# Editing a minibinder against a Patescibacteria peptidase-domain protein

Our target was a Peptidase S24/S26A/S26B/S26C domain-containing protein from the Patescibacteria group.

Target sequence: MIGTKRTFVLQVKGNSMVDAAILDGDFVVCEQVETADNGDIVVALLNQNFATLKRYFRETDHIRLEPANSTLNPIRSKNVQIQGKVIGVIRKFH

Starting binder: MSEEIEKEFKITDPKTGEEVTVRIRLSVEGGILEVRMRISFPGGESWEIEISLSNFSAAEVRRLISDLIPFIFRLSFDESPRLLLRPIFLKI

Predicted complex (target, then binder):
């Protein structure tokens, strides 16, 4: 736990966030939170089963999860559980 | 107003005995602390870390830095989880 806040690290699989400079194989450092602000990059569970890394936007009656990749479509869902907010990136260079 | 501190030092890899270089840059702008670290291994491999913090204290920053170094050593030994959704927790 960093300071008074709980943190965790996940390895990124896929390229939905390449336009935010988060690449396949990177590790994201996340602050454990249950809510997010518009534009935050979050780790979100969809329907209790499927985790994704996206930009978070609240719309009138649902959440829009926006990829940072112009070739991919946003996901809209009422069943979004926020696991954490991305606060950092760790990358290996060979 | 922005402030910046940069330090570089060497440590010994506890597993291999090899010298590892750590470079740390701390900068504050607009109430946000940017922590940038680079850890360089003698074989040419390096790791770069960028973290942005709000609501931070000097003690929290020192603990963050002290936890990251051994965490990177664990990652460099390929002990990280293979599953995208399984967390690796940094501990205080």

Every structure and binding outcome here was computed rather than measured.

## I51M+L53Y+L85K+L90I

Carrying I51M+L53Y+L85K+L90I, the binder was predicted to bind far worse than the starting design, which remained the current lead. On its fourth strand, Met51 lost isoleucine's contact with target Val29, while Tyr53 leaned against target Ile87. The pose shifted, and binder Ile90 reached target Leu10, Thr52 and Leu53, but those additions evidently did not compensate.

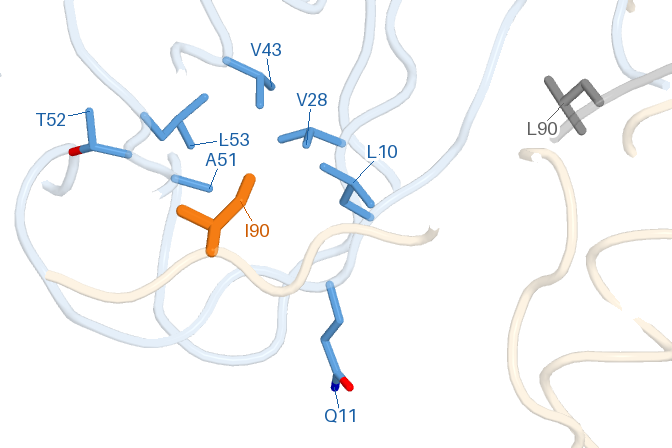
Here is L90I near target Leu10, Thr52 and Leu53, with the old binder overlaid on the new pose (old side chain gray, new orange, target blue). Dashes in these pictures mark polar contacts in a single prediction; some don't hold up in repeat predictions, and the text doesn't count them.

## E48L+L75Y

The predicted effect of E48L+L75Y was weaker engagement than the current lead's. Binder Leu48 kept the backbone hydrogen bond to target Arg91, and Tyr75, on the first helix, still rested against target Phe27. These contacts left the decline unexplained.

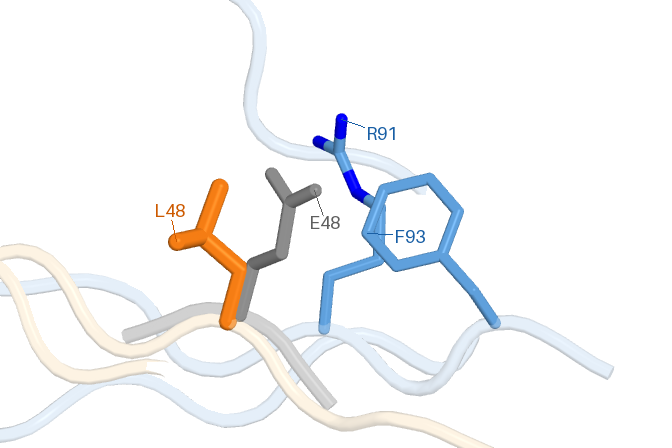
E48L is shown beside target Arg91 and Phe93.

## E60R+F89L

As a result of E60R+F89L, predicted affinity held about level. Reversing the charge at helix position 60 gave the binder a salt bridge to target Glu31, and its Leu89 found target Arg6. With no net benefit, neither edit was kept.

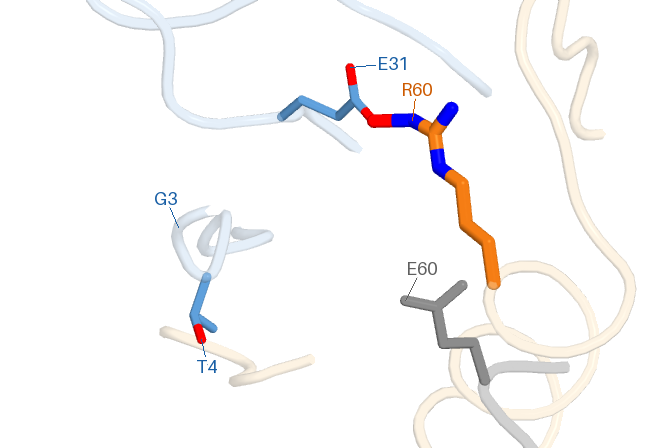
E60R appears with target Gly3, Thr4 and Glu31.

## E45A+N55I+I72S+L84Q

With E45A+N55I+I72S+L84Q, modelled binding fell far below the current lead's. This variant could not be placed reliably on the target. Binder Glu45 had paired with target Lys92, and binder Ile72 had covered target Ile90. Putting a small polar serine at that hydrophobic contact may have hurt, though four edits came together.

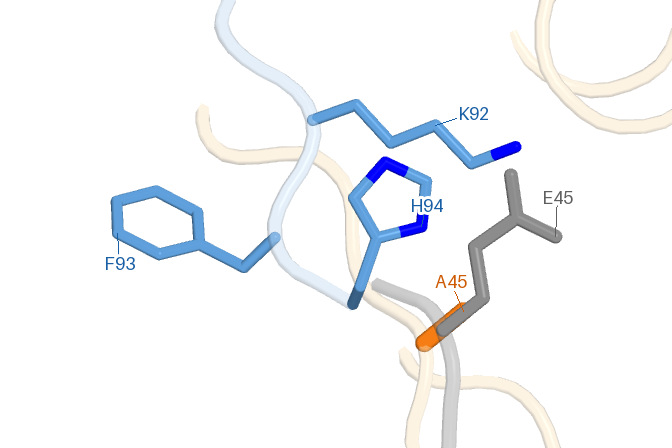
We see E45A with target Lys92, Phe93 and His94.

## E45R+E48R+I49N+L75K

The computed effect of E45R+E48R+I49N+L75K was a large loss of engagement. Again, no trustworthy pose emerged. The binder's Ile49 and Leu75 had met the target's hydrophobic Ile90 and Phe27, so polar replacements probably fitted poorly. The new arginines may also have repelled target Arg91 and Lys92.

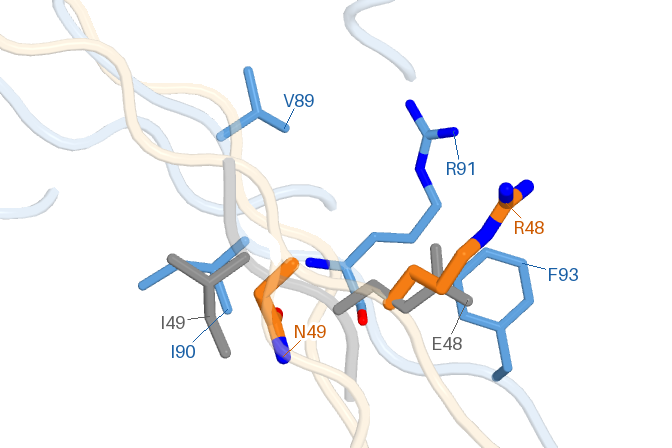
E48R+I49N is laid onto the earlier pose, beside target Val89, Ile90, Arg91 and Phe93.

## G44K+L84K

After G44K+L84K, expected affinity was about the same, and the current lead stayed. Binder Lys44 only grazed target His94, and loop position 84 still lacked a steady partner. The pose moved and binder Glu45 lost its salt bridge to target Lys92, suggesting that this bridge was dispensable.

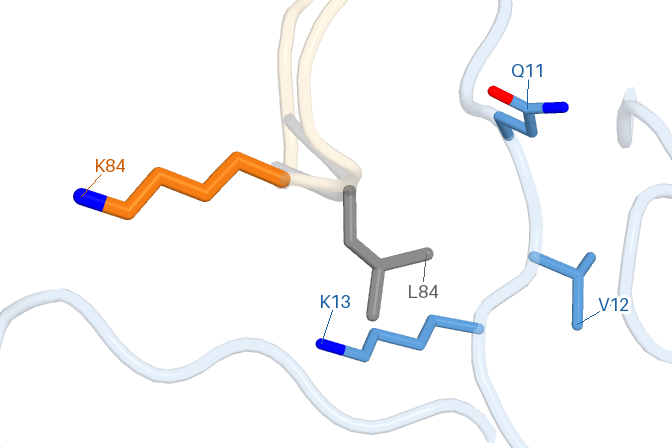
L84K is drawn with target Gln11, Val12 and Lys13.

## E50N+L84M+L85I+F89L

Carrying E50N+L84M+L85I+F89L, the binder roughly matched the current lead in predicted binding and was not adopted. Its Asn50 preserved the hydrogen bond to target Val89, a backbone interaction that did not require glutamate. Its Met84 and Ile85 merely brushed target Val9 and Phe8.

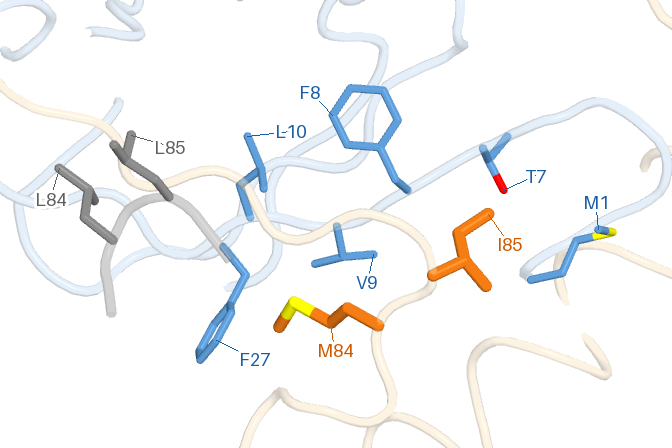
L84M+L85I appears near target Phe8, Val9 and Leu10, with the old binder overlaid on the new pose.

## L75N+L84I+I88L+I92V

The modelled effect of L75N+L84I+I88L+I92V was reduced engagement. In a shifted pose, binder Ile84 gained a backbone hydrogen bond to target Val9, and binder Val92 met target Ser16 and Leu72. However, the helix's polar Asn75 scarcely reached target Phe27, and its Ile72 left target Ile90. Those hydrophobic losses plausibly outweighed the loop's gains.

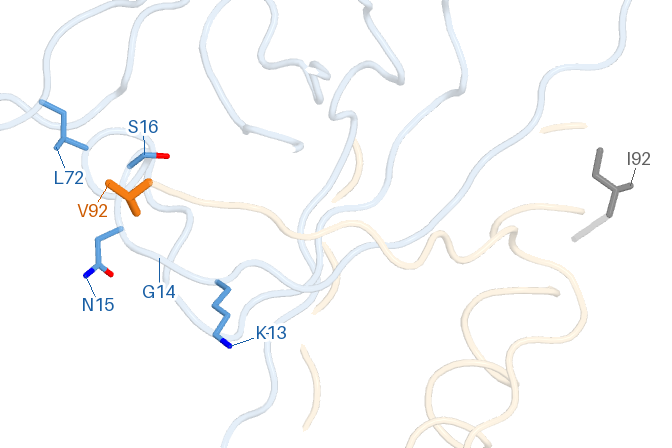
I92V is shown near target Ser16 and Leu72, with the old binder fitted onto the new pose.

## E45D+E48I

Following E45D+E48I, predicted affinity held, leaving the current lead in place. The binder's shorter Asp45 still formed the salt bridge to target Lys92. Its Ile48, like glutamate, bonded to the backbone of target Arg91 and lay against target Phe93, suggesting some freedom in that side chain.

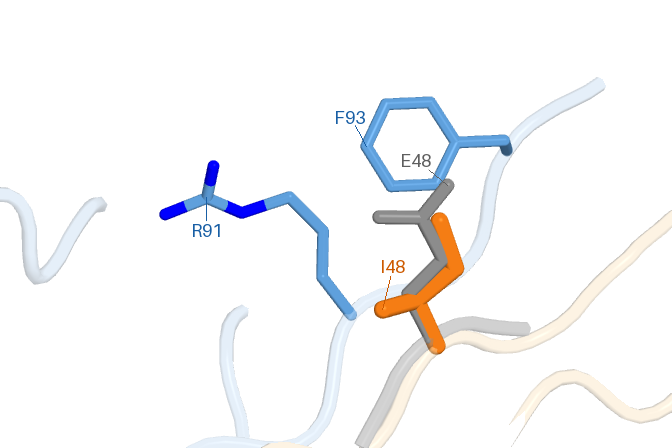
Here is E48I beside target Arg91 and Phe93.

## L85D+I92Q

Carrying L85D+I92Q, the binder improved in predicted binding and became the current lead. Two hydrophobic loop residues without steady partners had given way to polar ones. Binder Asp85 formed a salt bridge with target Arg6, while binder Gln92 settled against target Gly14 and hydrogen-bonded to neighbouring Asn15. Either edit could have contributed.

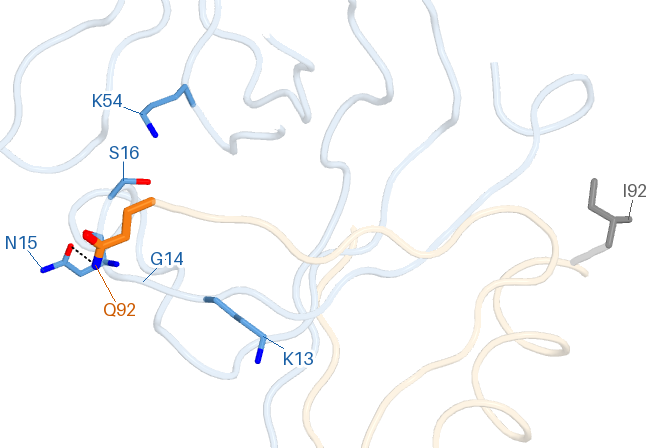
I92Q appears by target Gly14 and Asn15, with the old binder superimposed on the new pose.

## S46T+D85K+K91N+Q92R

S46T+D85K+K91N+Q92R left computed engagement comparable to the current lead's, and was not carried forward. Binder Thr46 kept the backbone bond to target Phe93. In the binder's loop, position 91 left target Phe50, and positions 85 and 92 lost the partners we just saw. Those particular contacts therefore seemed inessential.

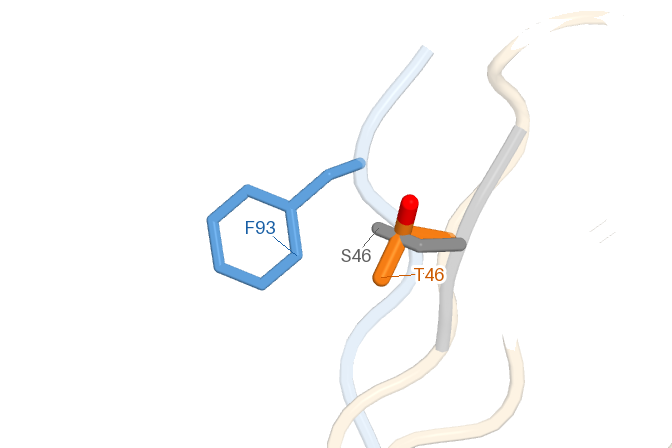
S46T is shown next to target Phe93.

## G44A+L75P

As a result of G44A+L75P, predicted affinity decreased. Binder Ala44, like glycine, only skimmed target Phe93 and His94, but binder Pro75 lost leucine's contact with target Phe27. Proline also tends to disrupt helices, making it the likelier cause.

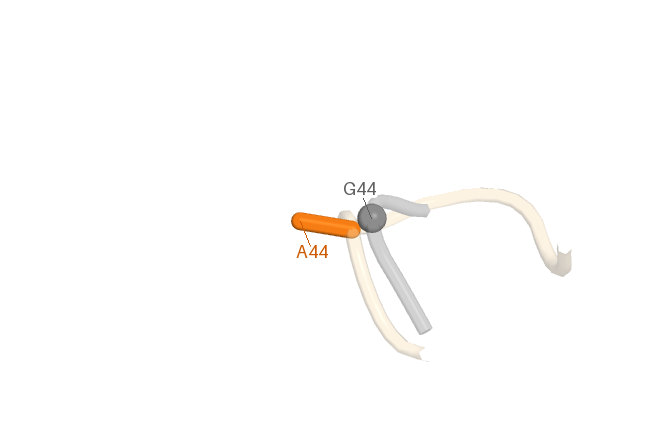
G44A appears with no target residue close enough to draw.

## L90F+Q92L

With L90F+Q92L, the binder was expected to bind less well than the current lead. There, its Leu90 had nestled among target Leu10, Val43 and Leu53. Neither replacement held a steady contact. Perhaps phenylalanine fitted that hydrophobic patch poorly, while leucine at 92 lacked glutamine's hydrogen-bonding amide.

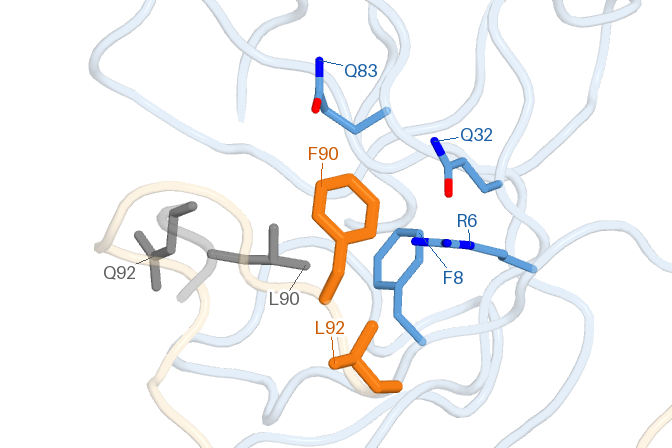
L90F+Q92L is drawn with target Arg6, Phe8, Gln32 and Gln83, the old binder overlaid on the new pose.

## G44M+E45V+L64Y+P87F

The predicted effect of G44M+E45V+L64Y+P87F was poorer engagement. Binder Tyr64 gained a hydrogen bond to target Thr7, and binder Phe87 pressed against target Leu10. Meanwhile, binder Val45 gave up both packing and charge pairing with target Lys92. That may have mattered, although no variant isolated it.

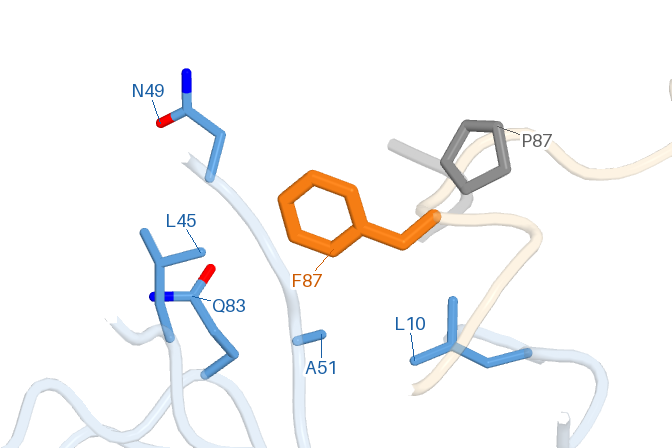
We see P87F near target Leu10, Leu45 and Ala51.

## S46V+E50N+F56W+L84F

As a result of S46V+E50N+F56W+L84F, predicted affinity increased, and this variant became the current lead. Where binder Phe56 had lacked a steady partner, the larger Trp56 spanned target Lys5, Thr7, Glu31 and Ile87. The binder's Asn55 and Glu60 also engaged that lysine, although its Glu45 salt bridge disappeared. Its Val46 and Asn50 kept their backbone bonds, and Phe84 made no lasting contact. Tryptophan's broad ring offered a plausible explanation, but was never tested alone.

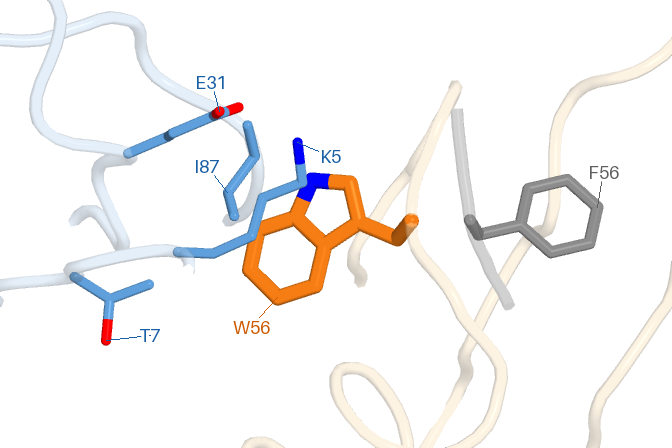
F56W is shown among target Lys5, Thr7, Glu31 and Ile87.

## E48D+F71M+I88K+L90S

Carrying E48D+F71M+I88K+L90S, the binder fell far behind the current lead in modelled binding. Its Met71 lost phenylalanine's contact with target Ile90, while its polar Lys88 and Ser90 released target Leu10, Ala51 and Leu53. The pose shifted, and binder Trp56 lost most of its packing. The Glu45 salt bridge to target Lys92 returned, but apparently could not replace so much hydrophobic contact.

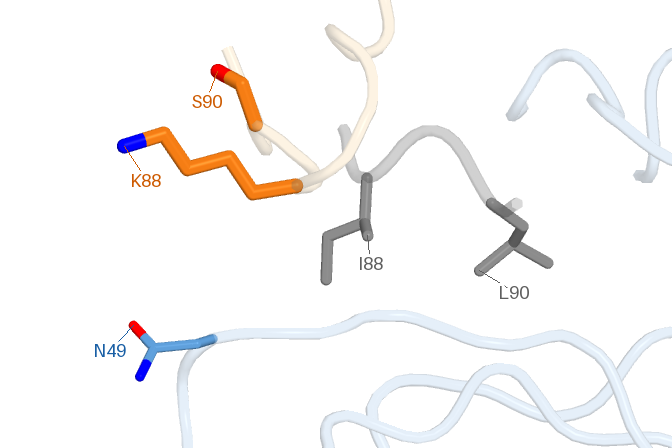
I88K+L90S appears with target Asn49, the old binder laid onto the new pose.

## What this target wanted from a binder

The best design combined L85D+I92Q with S46V+E50N+F56W+L84F. It had a confidently modelled interface and was predicted to bind far better than the start.

Final binder: MSEEIEKEFKITDPKTGEEVTVRIRLSVEGGILEVRMRISFPGGEVWEINISLSNWSAAEVRRLISDLIPFIFRLSFDESPRLFDRPIFLKQ

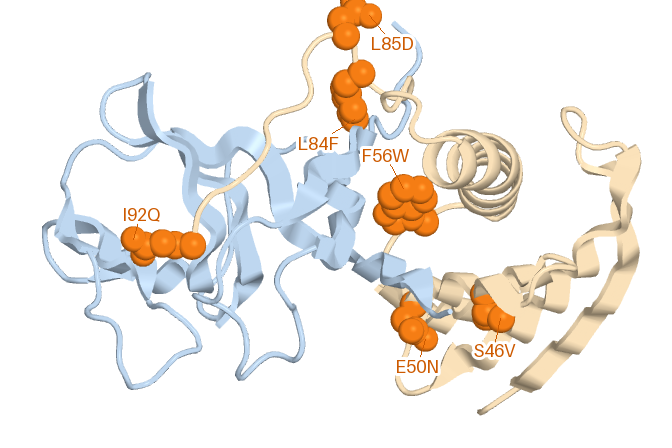
The whole final complex shows the target in pale blue, the binder in pale orange and the changed side chains as orange spheres.

So what did the predictions favor? First, a binder strand paired with the target's Ile87 to Phe93 stretch through backbone bonds at binder positions 46, 48, 50 and 52. The first three tolerated some side-chain changes, while the intervening Trp47, Ile49 and Ile51 supplied hydrophobic packing.

Second, they favored hydrophobic helix residues, the binder's Phe71, Ile72 and Leu75, over target Val9, Ile90 and Phe27. Every variant replacing Leu75 fared worse, though always alongside other edits.

Third, in the binder's loops, they favored tryptophan at 56 and aliphatic side chains at 88 and 90, with polar residues accepted at 85 and 92.

The changes to avoid appeared to be polar residues at the hydrophobic contacts, proline in the helix, and giving up established packing for an extra salt bridge or loop contact.